Q: What surface does this 64-residue minibinder cover on its target, a DUF411 domain-containing protein from Burkholderiales?

The target sequence is: MLRVGRAMAAGGVAWGLGAWPGWVGAQQRPQVEIWKGPSCECCHDWMAHLRRHGLDIGPVHDEGNTEARQRLGIPLRLGSCHTGWVMGYALEGHVPAEDVWRLLRERPDAAGLAVPGMPVGSPGMDGAAYQGRRDPFAVLLVDRQGRTRVWRQVG

The starting binder is: MTKLEQLIEYMRGFKKEYYPAMTEEQFEEMVKRKYERWVKKYGEKLLSSSDMSLEQIFQHVNNQ

Predicted structure:
């Protein structure tokens, strides 16, 4: 028996927008609050990636992300085009949804995750203009003192 | 040194920690891509008329 899908079994009783089963399904989708610059195209593509993978988008602030990054504990040198916040964790840059889900399952004592450099091939940096190119990158775990270690090597 | 070359050297100081999977060539190409995107968006006029420090340029390039 696979460990995936336990929550999906609970939601399978009723598929409509009913009070009880649909309400439970909505509560099981974590909300990601977003800070970004006002015309960030790759941020929109990243948000679409999150939605496709079972994460909802909460409030979106389009007046920049510099203050939020600092307040949420991500070092300046890791800064990217957007900052997210989900269930007590910061997400800096183009973090893959699978790493967000692992973060929420494992719940390490950390500030969050970062993907520096907007790597080609990361989620939101992978549209047709990149022609399938995939540069290797690391998803970094950021501790509460701003130190990093590799969370997952991609590529 | 061009501004791009200065930015590459500045970022090289944390390549090992933040970009451990990239070769030197991939790393330099990534920095070049971000710098050129930034210049295309804001124009070289900003760079030629600005007294921005290398760290400020780095922040702008990475917050795109």

A: It covers a patch of helix, strands and loops where leucines, prolines and glycines lie among charged side chains. Every structure and outcome here comes from computational prediction, and none has been checked by experiment.

Q: What does the binder mutation Y18V do?

A: It ranks better and becomes the baseline. In helix 1, Tyr18 lies against the target's Arg77, Leu78, Pro116 and Leu140. Valine keeps only Pro116, while binder Phe58 gains contact with target Leu76. The smaller side chain may let the binder settle more comfortably.

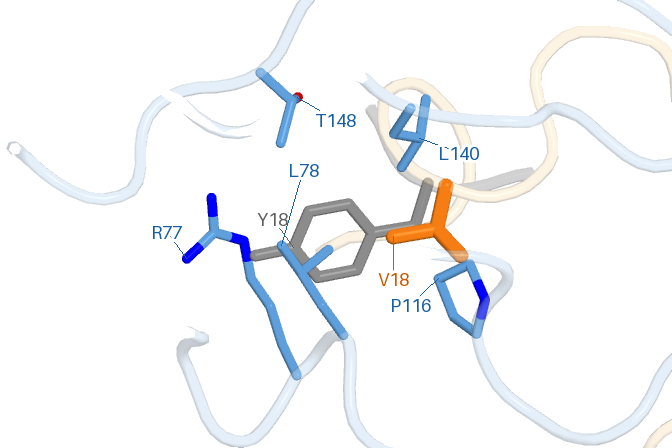
Y18V near target Arg77, Leu78, Pro116 and Leu140, with the old side chain gray, the new one orange and target residues blue. In every panel, a dashed line is a polar contact in that particular model; only those that persist from model to model count as bonds in the text.

Q: With Val18 in place, what about F58V?

A: The variant ranks worse. Phe58, in helix 4, rests on target Leu76 and Arg77, whereas valine makes no lasting contact. It is probably too short to cover that surface.

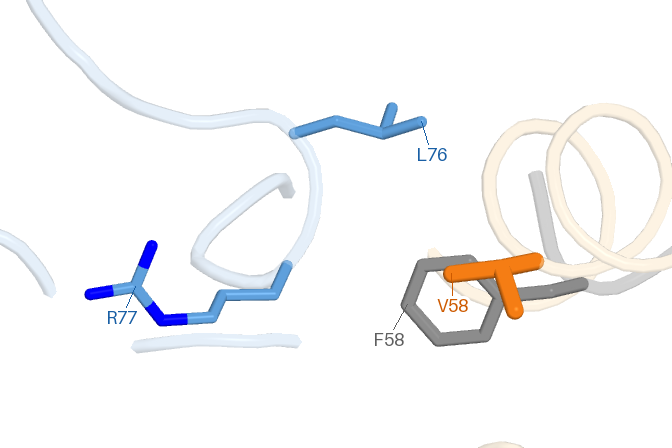
F58V beside target Leu76 and Arg77.

Q: How does Y10W/F14S fare in helix 1?

A: A weaker binder is expected. Tryptophan loses the faint contact of Tyr10 with target Leu76, and serine only grazes target Arg77, which Phe14 lies against. Either mutation could be responsible.

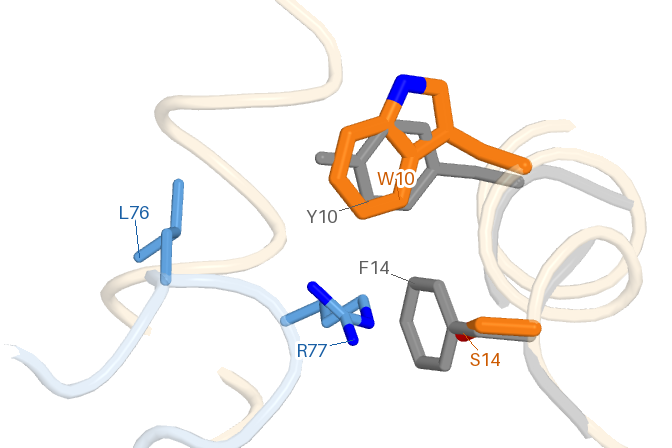
Y10W/F14S with target Leu76 and Arg77.

Q: And M30K, in helix 2?

A: It ranks worse. Met30 has no consistent target contact, and lysine adds a salt bridge to target Asp135, but binder Ala21 loses touch with target Pro136. The new charge pair may not repay the disturbance nearby.

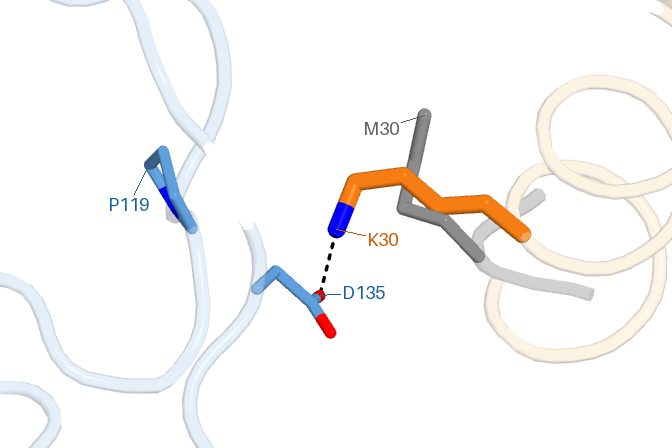
M30K near target Pro119 and Asp135.

Q: What happens with Q26D/R33K in the same helix?

A: This pair ranks below the baseline. Aspartate drops Gln26's light touch on target Pro136, and binder Ala21 also leaves that proline. Lysine loses Arg33's salt bridge to target Asp135 yet stays near the positive target Arg133. That may leave repulsion without the attraction, though the two mutations are not separated.

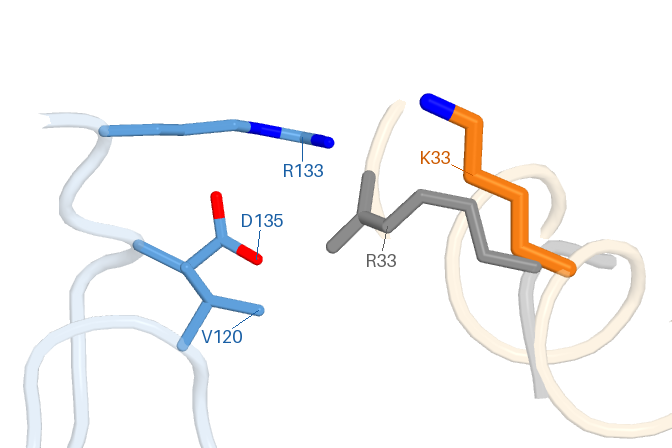
R33K among target Val120, Arg133 and Asp135.

Q: What about R33H alone?

A: Predicted binding is weaker. Histidine only brushes target Val120 and Arg133, and the bridge to target Asp135 disappears. Arginine's reach and charge seem useful here despite the neighboring like charge.

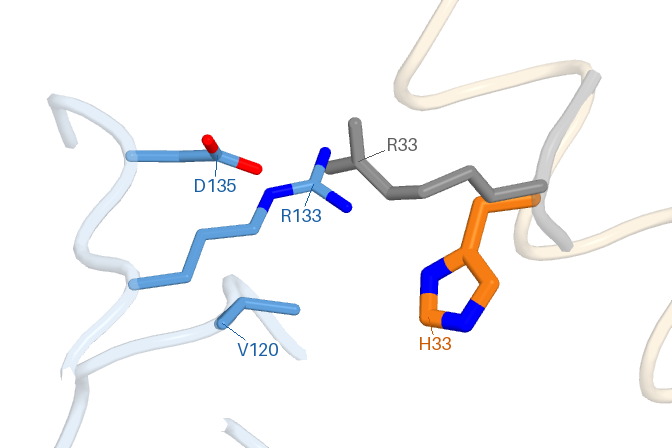
R33H among target Val120, Arg133 and Asp135.

Q: And R33Y/N62A?

A: That ranks far worse. Tyrosine gives up the bridge to target Asp135 and just reaches target Tyr130. In helix 4, alanine loses Asn62's hydrogen bond to the backbone of target Gly79. Binder Val18 and Ala21 gain contacts, but these apparently cannot offset the combined polar losses.

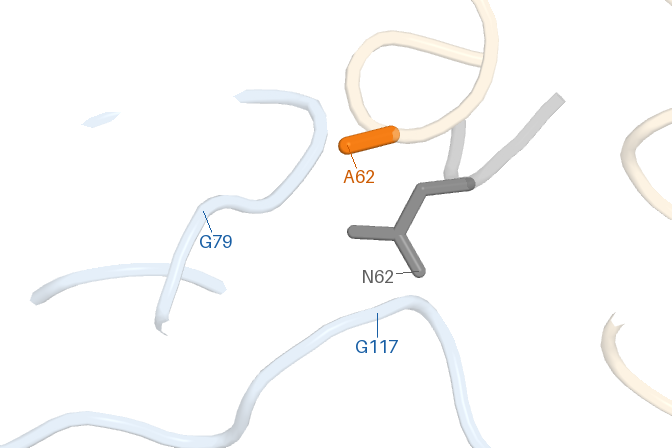
N62A beside target Gly79 and Gly117.

Q: How does F14V compare with the baseline?

A: It ranks worse. Both side chains lie against target Arg77, so the contacts alone do not explain it. A broad aromatic ring may cover arginine better than a small branched group does.

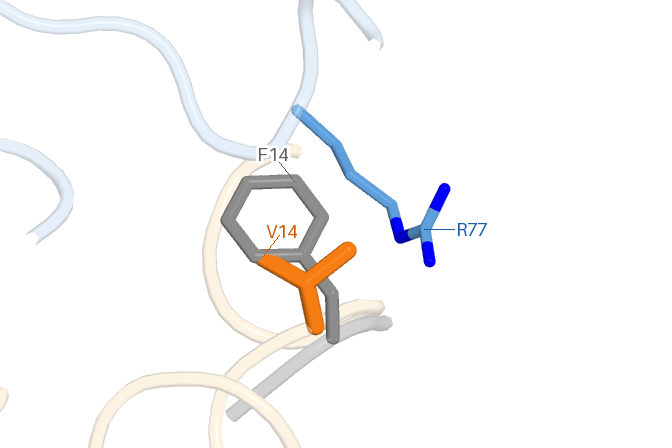
F14V next to target Arg77.

Q: What does M22L do, in the loop after helix 1?

A: It is expected to weaken binding. Met22 touches target Asp135 and Pro136, and leucine retains only the proline. Although binder Val18 and Tyr19 add contacts, flexible methionine may fit this spot better.

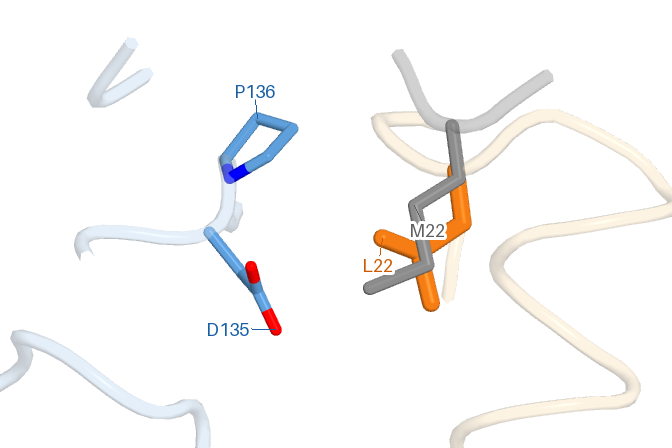
M22L beside target Asp135 and Pro136.

Q: What about E17F, in helix 1?

A: The ranking is far worse. Glu17 forms a salt bridge with target Arg77 and both touches and hydrogen-bonds to target Thr148. Phenylalanine can make neither bond and merely skims target Leu140 and Thr148, suggesting that polar partners matter more here than bulk.

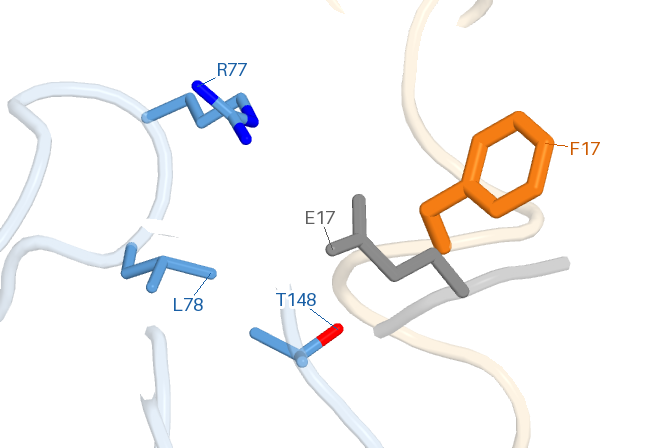
E17F with target Arg77, Leu78 and Thr148.

Q: And E17I/Q64S?

A: A much weaker binder is predicted. Isoleucine also forfeits Glu17's bonds, and binder Ala21 loses target Pro136. At the binder's tail, glutamine and serine alike scarcely meet target Met118, so position 17 is the likelier cause.

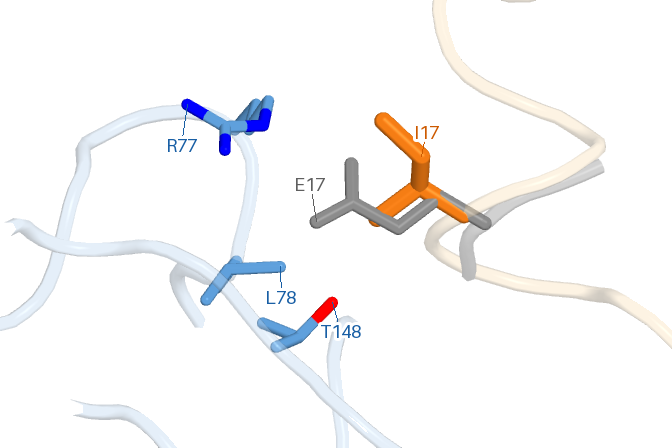
E17I with target Arg77, Leu78 and Thr148.

Q: How does F14D/Q64F turn out?

A: It ranks worse. Aspartate stays against target Arg77 as Phe14 does, but no salt bridge appears despite the opposite charges. Position 64 still only grazes target Met118. Losing the ring at 14 is a plausible cause, though this variant does not isolate it.

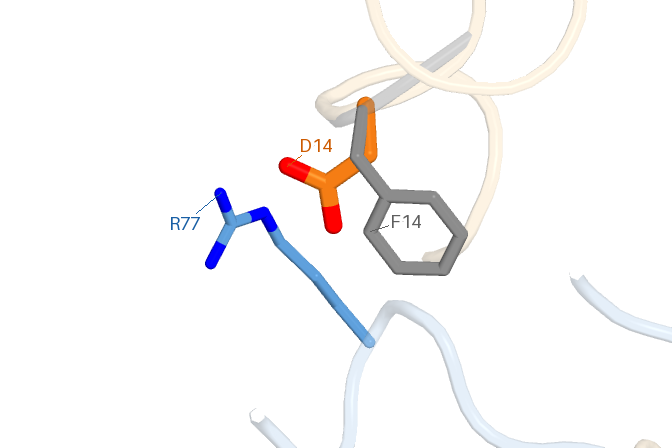
F14D next to target Arg77.

Q: What comes of the loop mutation A21D?

A: It ranks far below the baseline. Ala21 nestles against target Pro136 and Gln153. Aspartate keeps the glutamine contact and adds a hydrogen bond to it, but loses the proline. Partly burying a charge may cost more than that bond returns.

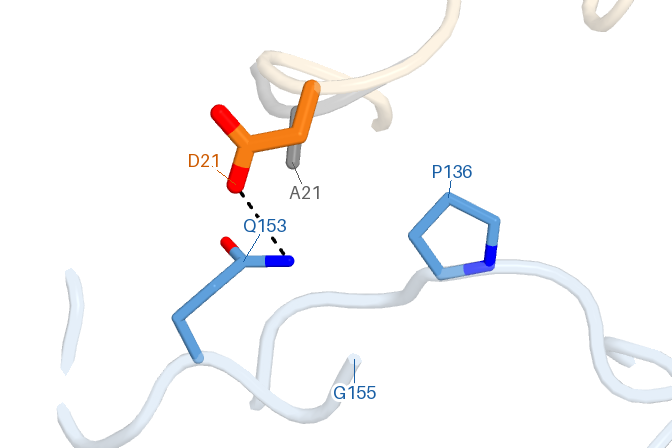
A21D near target Pro136, Gln153 and Gly155.

Q: What about N62Q/N63Q, in helix 4?

A: This is expected to be a stronger binder, and both mutations join Y18V in the baseline. Gln62 preserves the hydrogen bond to target Gly79's backbone and also reaches target Gly117, while position 63 stays against target Cys81. Binder Lys34 gains a hydrogen bond to the backbone of target Met118. The longer amides may fit these loops better, but the credit belongs to the pair.

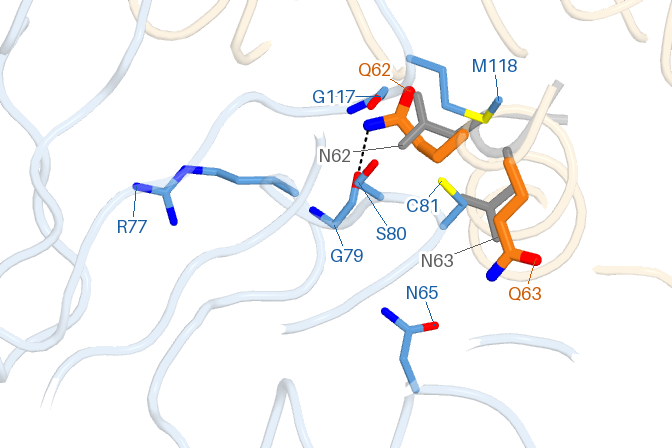
N62Q/N63Q with target Gly79, Cys81, Gly117 and Met118.

Q: How does M22L fare on this baseline?

A: Again it ranks worse. Methionine and leucine both contact target Pro136 here, and binder Val18 and Ala21 gain contacts, so no lost interaction accounts for the result.

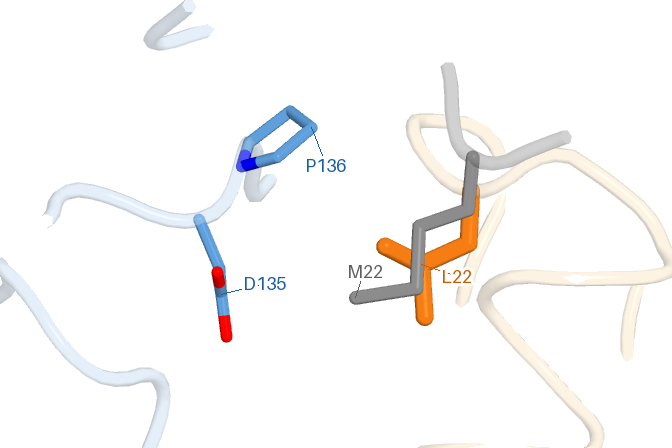
M22L near target Asp135 and Pro136.

Q: And E55L, in helix 4?

A: The ranking is essentially unchanged, so the baseline keeps Glu55. Either side chain leans on target Leu76, which suggests that this contact does not depend on charge.

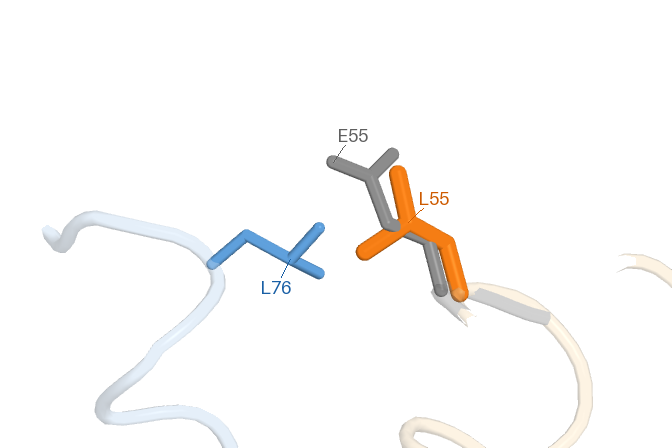
E55L next to target Leu76.

Q: What does M22I do?

A: Weaker binding is expected. Isoleucine maintains the contact with target Pro136, and binder Val18 and Ala21 gain others. However, binder Lys34 loses its bond to target Met118, and binder Gln62 leaves target Gly117. Branching in this loop may alter how the rest of the binder sits.

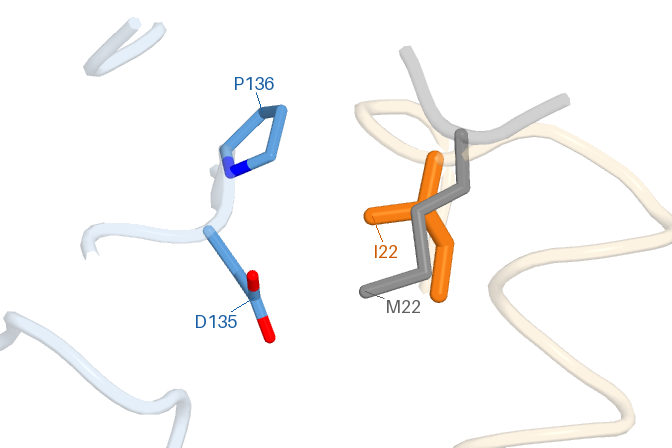
M22I beside target Asp135 and Pro136.

Q: What about M22W/K34I?

A: It ranks far worse. Tryptophan keeps target Pro136, hydrogen-bonds to its backbone and reaches target Pro119. In helix 2, isoleucine replaces Lys34's hydrogen bond to target Met118 with simple packing. The binder shifts, and its Ala21, Gln62 and Gln63 lose contacts. Local gains seem to come at the expense of overall fit, though neither mutation can be singled out.

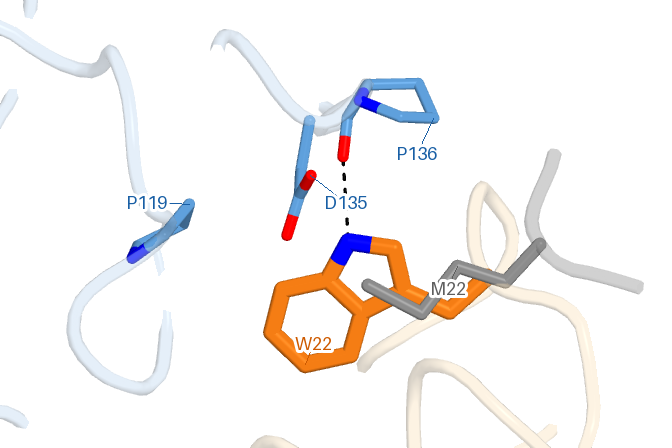
M22W with target Pro119, Asp135 and Pro136.

Q: And F14H/E17Q?

A: The prediction is a much weaker binder. Histidine still rests on target Arg77. Glutamine trades the salt bridge to that arginine for a hydrogen bond and loses target Thr148. This fits a need for negative charge at 17, although replacing Phe14 may contribute too.

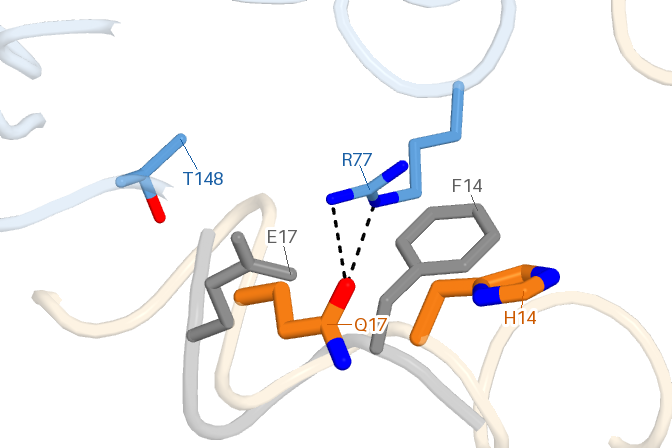
F14H/E17Q beside target Arg77 and Thr148.

Q: Which design is best overall?

A: Y18V/N62Q/N63Q, which ranks far better than the start and has a confidently predicted interface.

Its sequence is: MTKLEQLIEYMRGFKKEVYPAMTEEQFEEMVKRKYERWVKKYGEKLLSSSDMSLEQIFQHVQQQ

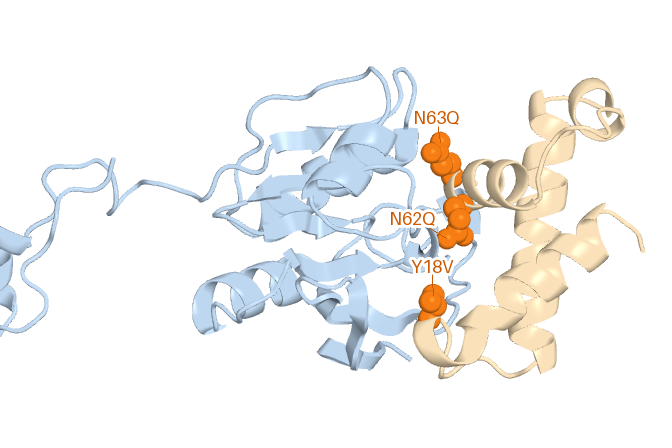
The whole final complex, with the target pale blue, the binder pale orange and the Y18V/N62Q/N63Q side chains as orange spheres.

Q: What does this target want from a binder?

A: The predictions favor surrounding target Arg77 with the binder's aromatic Phe14 and Phe58 and its acidic Glu17, which also bonds to target Thr148. They prefer compact valine to tyrosine at binder position 18, against target Pro116. In the binder's loop they favor small Ala21 and unbranched Met22, facing target Gln153 and Pro136.

They also favor binder Gln62 and Gln63 together, with Gln62 and binder Lys34 hydrogen-bonding to the target's backbone. Arginine remains the preferred residue tried at binder position 33, although its salt bridge is absent from the final model. Binder position 55 accepts glutamate or leucine.

On the binder, the predictions argue against removing the charge at 17, adding an acid at 21 or a lysine at 30, shrinking the rings at 14 and 58, and branching at 22. Extra contacts alone are a poor guide, since several variants gain them and still rank worse.